The target is HigB-1, a bacterial toxin from a toxin–antitoxin system. The site considered here is a mostly helical surface with adjoining loops, where hydrophobic side chains lie among charged and polar ones.

The target's sequence is MILSFKDKRTEQIREGRATRMDAALQRKAQLKLRYIAVAIDVNDLRSPPGNRLEKLTGDRKGTYSIRVNQQYRSCFRWTPQGAKEVEFTDYH

The starting design, a minibinder of 79 residues, is DLIVQLIVMNADHEVVEELDVTVKPDGTETFKLKDGEEHSLTLNAKEGTPRVTLDGKELKARAVPDGKNSYFVMFRLPQ

Modelled complex:
């Protein structure tokens, strides 16, 4: 379950609303958000392996990310009730 | 009718199949996985949070709305 989003664009992607993104990228990003929404355990997100589930460190401690493509990831904080502060973002 | 988009996982947290099942509200529908196994799905969406019963059991699964008449469901096959 997604309990909150960090920004409006991520929420629009989850809802399938039109954005200015490339349509194929948005479709893949939406699919990744569906995985985050249905996961019961954060380890459910290790599959498919292309998700490249990663636990972040430093200022982002307590945050996880999964890969959308070579340039973008979706980041989120995991709690027993679900994901919070979900954000589709650029990754370097 | 409601469309349920199933994500089927194995015990190792690996997605093994994705399929759509069309169900009536509070209805039960059967579907077949690639291994030939038949299963039944019931979606109870009348009382707030949607609930999914697979093969007459409430499995460890989560259903989330994914549109007006569409749901996204993940469940894990037993070993």
């Amino acid at each position: 379950m997604i309990l909150s989003f960090k920004d409006k664009r991520t929420e629009q992607i989850r809802e399938g609303r039109a954005t200015r993104m490339d349509a194929a990228l948005q479709r893949k990003a939406q699919l990744k958000l569906r995985y985050i929404a249905v996961a019961i355990d954060v380890n459910d997100l290790r599959s498919p392996p292309g998700n490249r589930l990663e636990k972040l460190t430093g200022d982002r401690k307590g945050t996880y990310s999964i890969r959308v493509n070579q340039q973008y990831r979706s980041c989120f904080r995991w709690t027993p009730q679900g994901a919070k502060e979900v954000e589709f973002t650029d990754y370097h | 009718d409601l469309i349920v988009q199933l994500i089927v996982m194995n015990a190792d947290h690996e997605v093994v199949e994705e399929l759509d099942v069309t169900v009536k509200p509070d209805g039960t529908e059967t579907f077949k996985l690639k291994d030939g196994e038949e299963h039944s799905l019931t979606l109870n969406a009348k009382e707030g949070t949607p609930r999914v019963t697979l093969d007459g059991k409430e499995l460890k699964a989560r259903a989330v709305p994914d549109g007006k008449n569409s749901y996204f469901v993940m469940f894990r096959l037993p070993q």

Structures and outcomes are all computed, so every gain, loss or tie in binding is a prediction rather than a measurement. Each trial modifies the current lead, initially the starting design, and is compared with it. Swaps are always in the binder, and the residues they contact are the target's.

What happens with Pro65Asp and Asp66Glu, neighbors on the binder's sixth strand? Pro65 grazes the target's Arg14, while Asp66 rests against Arg34 and forms a salt bridge with it. The calculation disfavors the pair, which is dropped. No reliable pose emerges, so the cause is unclear, but keeping a negative charge at position 66 is not enough to preserve the modelled complex.

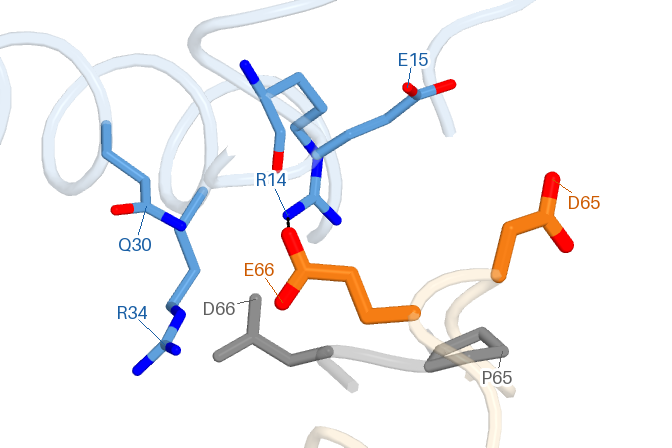
Asp66Glu and Pro65Asp near the target's Arg14, Glu15, Gln30 and Arg34, with old side chains gray, new ones orange and target residues blue. Dashes in these pictures mark polar contacts in a single prediction; only those that persist from model to model count as bonds in the text.

How does the design fare with His13Asn and Asp66Ile? His13, in a loop, lies against the target's Asn43 and hydrogen-bonds to Asp44; Asp66 pairs with Arg34. This variant is disfavored, and its placement on the target is uncertain. Losing the histidine ring or adding a branched hydrophobe beside Arg34 could each be responsible.

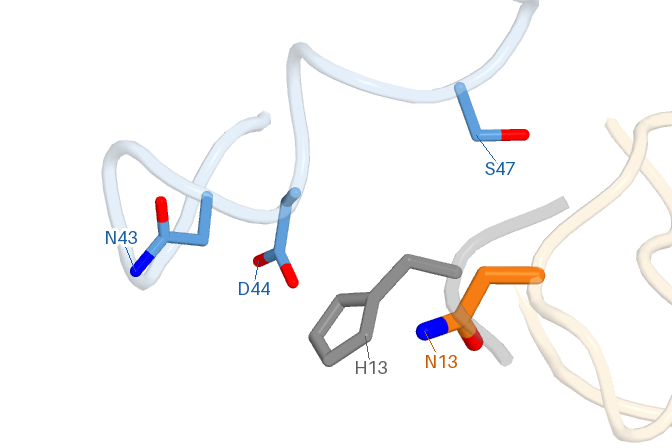
His13Asn with the target's Asn43, Asp44 and Ser47.

What do Lys60Arg, Val64Ala and Arg76Gln do together? Lys60, in a loop, touches the target's Ile40; Val64, on strand six, covers Ala37 and Val38; and Arg76, on strand seven, forms a salt bridge with Asp44. The calculation disfavors the combination. It yields no dependable pose, and although removing the charge opposite Asp44 is a plausible cause, the swaps cannot be separated.

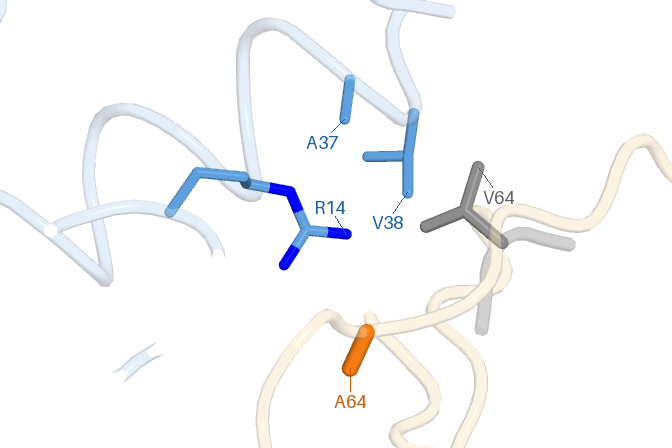
Val64Ala, overlaid on the earlier pose, with the target's Arg14, Ala37 and Val38.

What about Arg62Gln with Arg76Lys? Arg62, on strand six, leans on the target's Met1 and Val38, while Arg76 pairs with Asp44. The result is disfavored, and the starting design remains the current lead. The binding geometry is unresolved. Lysine keeps the charge but lacks arginine's reach and forked hydrogen-bonding group, which may matter, as may the change at position 62.

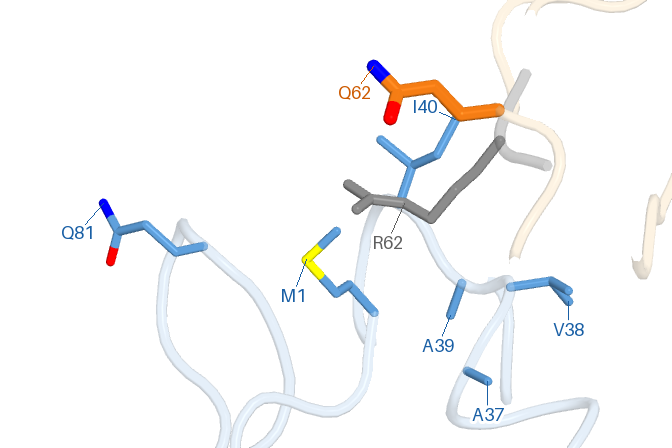
Arg62Gln with the target's Met1, Ala37, Val38, Ala39, Ile40 and Gln81.

What is the effect of Val15Ile alone? Val15, in a binder loop, touches the target's Ser47 and makes a backbone hydrogen bond to it. The calculation is roughly indifferent, and the swap is not kept. Ile15 retains both interactions, though the binder's Arg62 loses contact with Val38. An extra carbon apparently adds little to a contact that relies partly on the backbone.

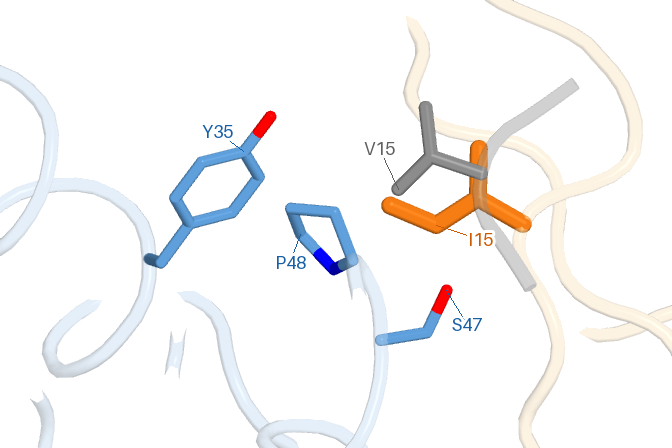
Val15Ile with the target's Tyr35, Ser47 and Pro48.

How do Glu18Asp and Lys60His fare? Glu18, on strand two, only brushes the target's Tyr35, and Lys60 lies against Ile40. The pair is disfavored and discarded. With no trustworthy pose, the contacts cannot explain why, although both swaps shorten side chains and could leave them out of reach of their partners.

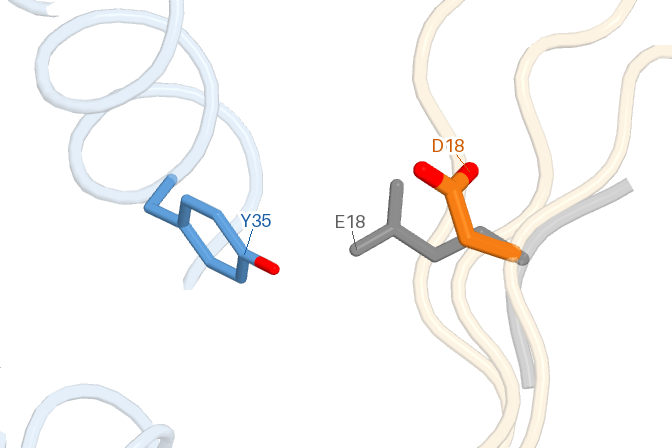
Glu18Asp, overlaid on the earlier pose, with the target's Tyr35.

What if Val15Ile is combined with Pro65Arg? Val15 contacts the target's Ser47, and Pro65 sits at the fringe of Arg14. The calculation favors this pair, and both swaps enter the current lead. Ile15 keeps the Ser47 contacts, while Arg65 makes a backbone hydrogen bond to Arg14. Since Val15Ile alone was neutral, Pro65Arg probably supplies the gain. Proline restricts a strand's shape and has no amide hydrogen, so replacing it may help, though that did not suffice in the variant with Asp65 and Glu66.

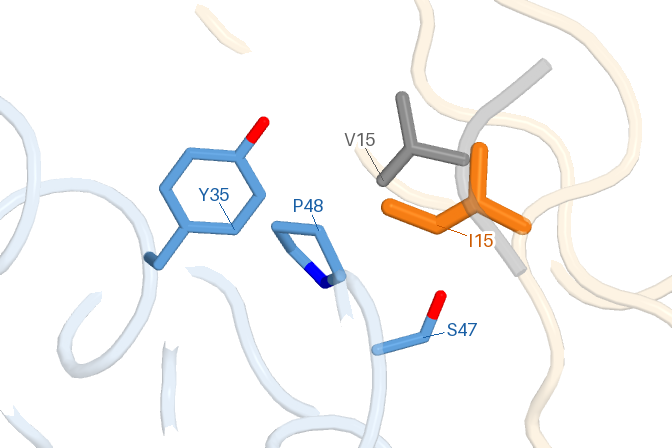
Val15Ile with the target's Tyr35, Ser47 and Pro48.

What does Arg76Ala do by itself? Arg76 forms the salt bridge with the target's Asp44. The swap is disfavored, so arginine stays. The binder no longer settles into a credible pose. Because nothing else changes, this points directly to Arg76, most likely because alanine can neither reach the aspartate nor balance its charge.

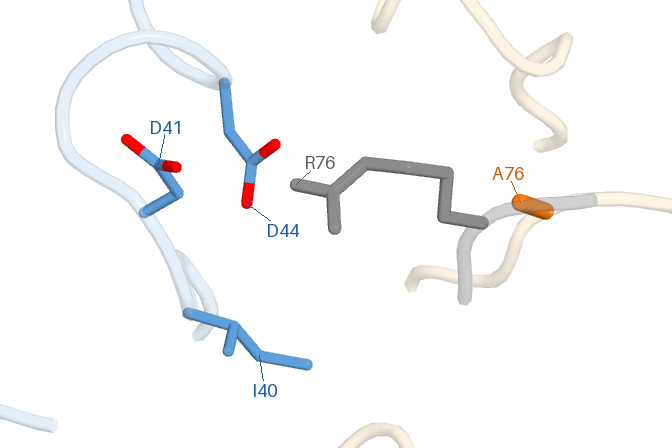
Arg76Ala with the target's Ile40, Asp41 and Asp44.

How does Met74Asn play out? In the current lead, Met74 on strand seven presses against the target's Val38, Ala39 and Asp44. This swap is favored and carried forward. Asn74 touches Val38 and Ile40, and it hydrogen-bonds to both the Val38 backbone and Asp44. The spot appears to suit a short amide, which can satisfy polar groups that methionine merely covers.

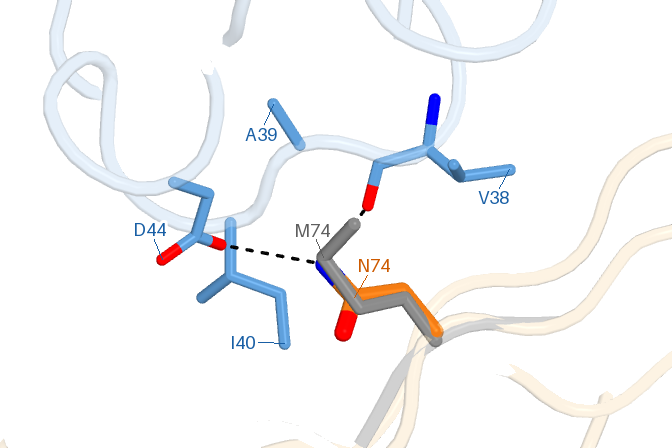
Met74Asn with the target's Val38, Ala39, Ile40 and Asp44.

What follows from Glu37Ser and Pro50Ala? These binder positions, on strands four and five, have no consistent contact with the target. The calculation favors the pair, and both are retained. Neither new residue makes steady contact either, so the interface does not explain the result. An effect on the binder's own sheet is possible.

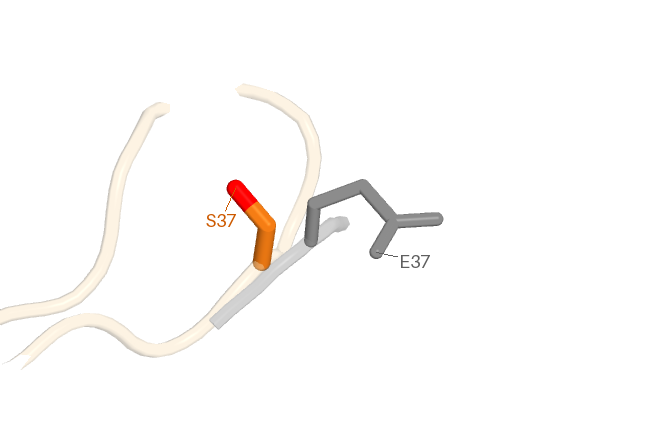
Glu37Ser, with no target residue near enough to be drawn.

What comes of Gly48Glu, Val64Ala and Phe72Met? Gly48, on strand five, has no lasting target contact; Val64 covers the target's Ala37 and Val38; and Phe72, on strand seven, lies against Arg34 and Val38. The trio is favored and joins the current lead. Glu48 just reaches Arg14, Ala64 touches only Ala37, and Met72 keeps both of phenylalanine's partners. Elsewhere in the binder, His13 gains a backbone hydrogen bond to Ser47 as Ile15 loses its own, Ile7 leaves Tyr35, and Asp66 loses a salt bridge with Arg14. Slimmer side chains may let the sheet settle differently against the helix, but no single swap can take the credit.

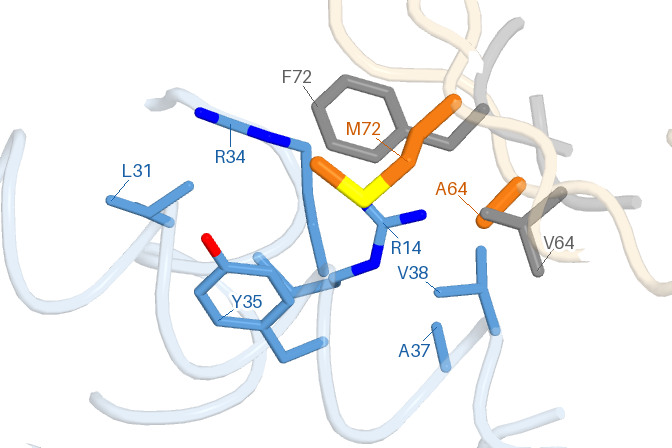
Phe72Met and Val64Ala with the target's Arg14, Leu31, Arg34, Tyr35, Ala37 and Val38.

Where do Lys57Arg and Asp66Ala take the design? Lys57, in a loop, makes no regular target contact, while Asp66 still forms its salt bridge with the target's Arg34. The calculation favors the change, and both swaps stay. Ala66 rests on Arg34 without a charge pair, and Arg57 finds no steady partner. The bridge is therefore dispensable in this modelled design, perhaps because exposed ion pairs often contribute little, but the contacts do not reveal the source of the gain.

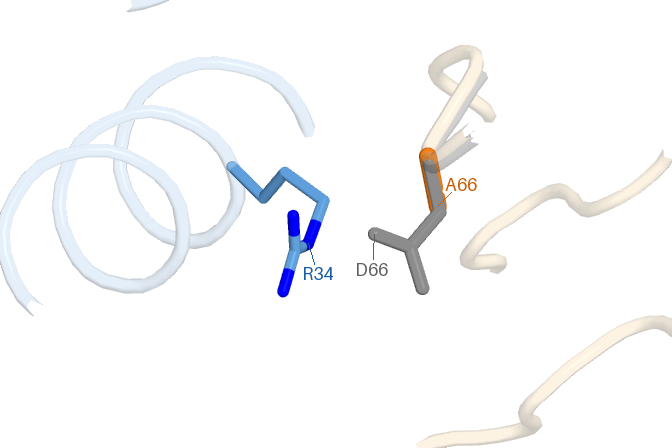
Asp66Ala with the target's Arg34.

What happens with Arg62Trp, Ala63Tyr and Ala66Trp, all on strand six? Arg62 now touches the target's Val38 and Ile40 and hydrogen-bonds to the Ala39 backbone; Ala63 skims Val38; and Ala66 meets Arg34. The set is strongly disfavored and rejected. No convincing complex is predicted. Three large rings may crowd this face, and the hydrogen bond from position 62 may also be lost.

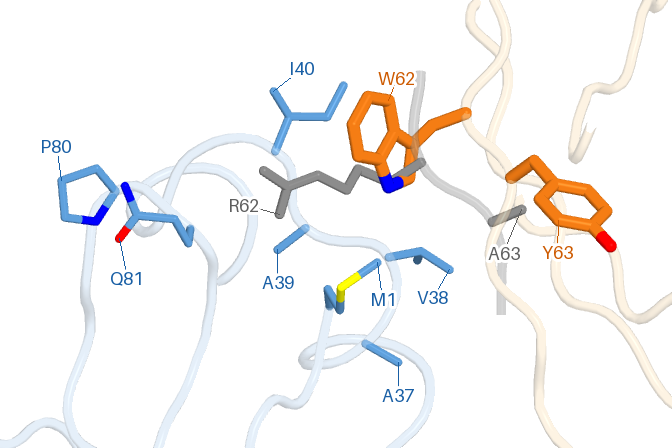
Arg62Trp and Ala63Tyr with the target's Met1, Ala37, Val38, Ala39, Ile40, Pro80 and Gln81.

How about His13Tyr, Ala63Met and Met72Ile? His13 now contacts the target's Asp41, Asn43 and Asp44, with a hydrogen bond to Asp44 and a backbone one to Ser47. Ala63 is at the edge of Val38, and Met72 spans Arg34, Tyr35 and Val38. The calculation disfavors this by a wide margin, leaving the current lead unchanged. The pose is unreliable, so one can only suspect that tyrosine overfills the polar site or that the other swaps fit the helix poorly.

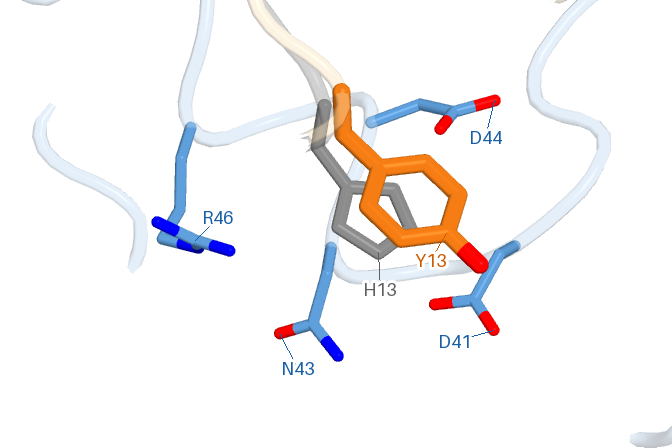
His13Tyr, overlaid on the earlier pose, with the target's Asp41, Asn43, Asp44 and Arg46.

What do Lys60Gln and Arg62Asn change? Lys60 touches the target's Ile40, while Arg62 contacts Val38 and Ile40 and bonds to the Ala39 backbone. The outcome is essentially a tie, and neither swap is adopted. Gln60 and Asn62 reproduce all those contacts, suggesting that packing and the hydrogen bond matter more here than positive charge.

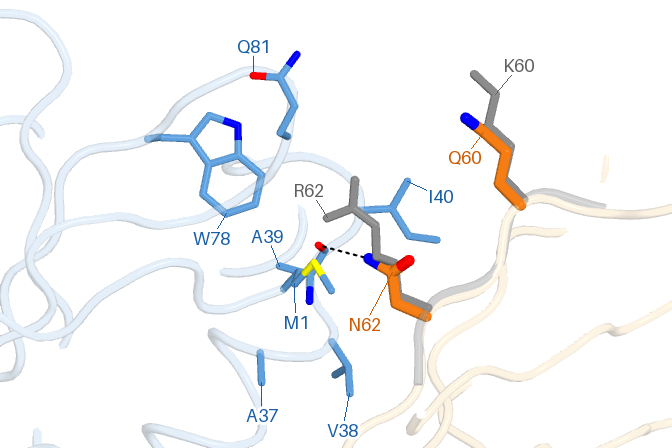
Arg62Asn and Lys60Gln with the target's Met1, Ala37, Val38, Ala39, Ile40, Trp78 and Gln81.

How does Arg62Gln fare alongside Asn74Tyr? Arg62 hydrogen-bonds to the target's Ala39 backbone, and Asn74 to the Val38 backbone and Asp44. This pair is heavily disfavored and set aside. Gln62 still touches Val38 and Ile40, and Tyr74 lies against Tyr35, Val38 and Ala39, but all those hydrogen bonds disappear. Packing seems a poor substitute for them, and even a polar residue at position 62 does not guarantee its bond.

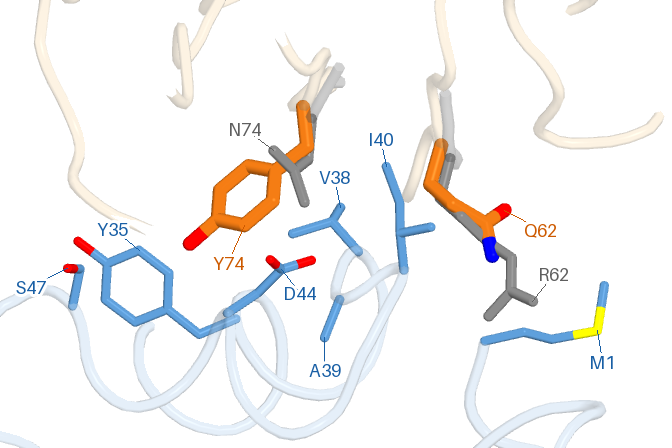
Arg62Gln and Asn74Tyr with the target's Met1, Tyr35, Val38, Ala39, Ile40, Asp44 and Ser47.

What results from His13Asn with Arg76Leu? Both original residues engage the target's Asp44, His13 by a hydrogen bond and Arg76 by a salt bridge. The calculation sharply disfavors the variant, and it is not kept. Its position on the target is poorly defined. Given the Arg76Ala result, losing the salt bridge probably contributes, while the share due to His13Asn is unknown.

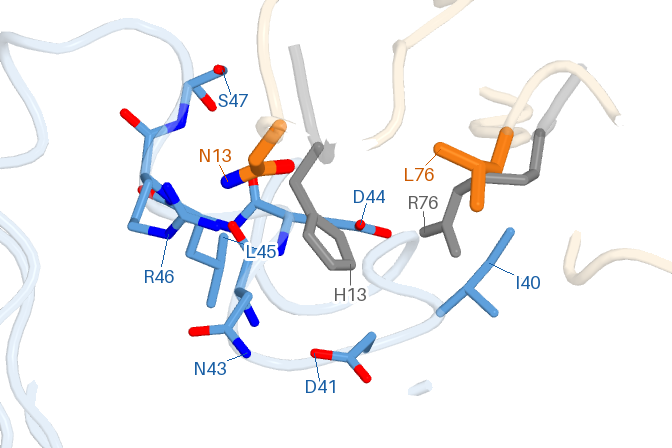
His13Asn and Arg76Leu, overlaid on the earlier pose, with the target's Ile40, Asp41, Asn43, Asp44, Leu45, Arg46 and Ser47.

What does Arg62Leu do alone? Arg62 lies on the target's Val38 and Ile40 and bonds to the Ala39 backbone. The swap is strongly disfavored, so the current lead stands. Leu62 touches Met1 and Ile40 but cannot make that hydrogen bond. The binder's Met72 also loses Tyr35, and Asn74 loses its bond to Asp44. Since asparagine was tolerated here, the likely problem is the missing bond and a resulting shift across the interface.

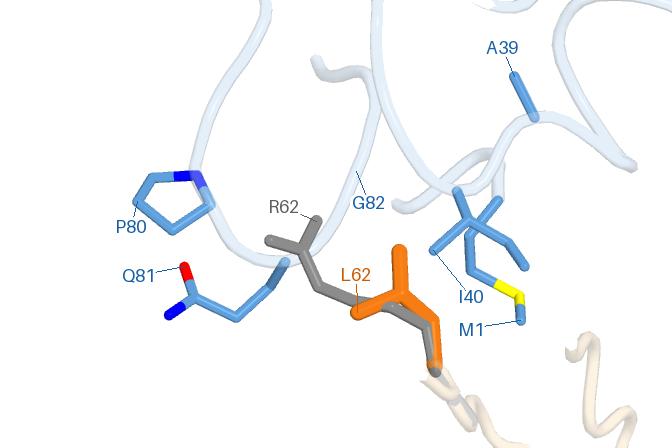
Arg62Leu, with the old binder overlaid on the new pose, beside the target's Met1, Ala39, Ile40, Pro80, Gln81 and Gly82.

The best design overall carries Val15Ile, Glu37Ser, Gly48Glu, Pro50Ala, Lys57Arg, Val64Ala, Pro65Arg, Asp66Ala, Phe72Met and Met74Asn. The calculation favors it greatly over the start and predicts its interface with confidence.

Its sequence is DLIVQLIVMNADHEIVEELDVTVKPDGTETFKLKDGSEHSLTLNAKEETARVTLDGRELKARAARAGKNSYMVNFRLPQ

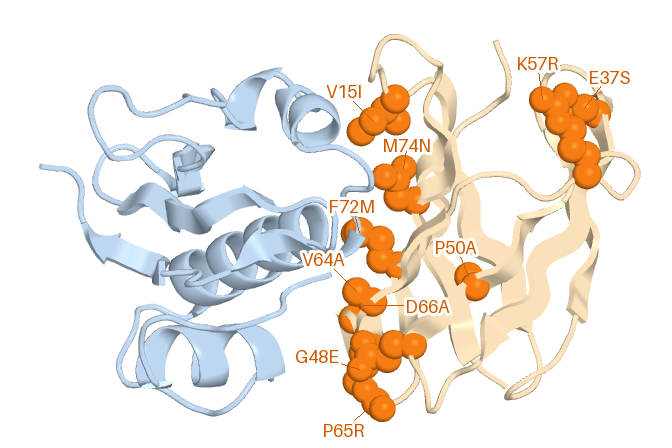
The whole final complex, with the target pale blue, the binder pale orange and side chains that differ from the start as orange spheres.

The predictions favor a binder that surrounds the target's Asp44 with polar partners: arginine at position 76 for a salt bridge, and asparagine at 74 and histidine at 13 for hydrogen bonds, with Met9 packed alongside. They also favor hydrogen bonds to the target's backbone, from Asn74 to Val38 and from arginine or asparagine at 62 to Ala39. The binder's own backbone reaches Ser47 from position 13 and Arg14 from position 65, where arginine appears preferable to proline.

Along the target's helix, the favored designs use modest side chains, with flexible Met72 over Arg34, Tyr35 and Val38 and alanines at 64 and 66, though these arrived with other swaps. Valine or isoleucine serves at 15, and lysine or glutamine at 60. The calculations argue against removing Arg76 or placing leucine at 62 and, less directly because the swaps were combined, against replacing His13 or loading the contacting strands with bulky aromatic rings.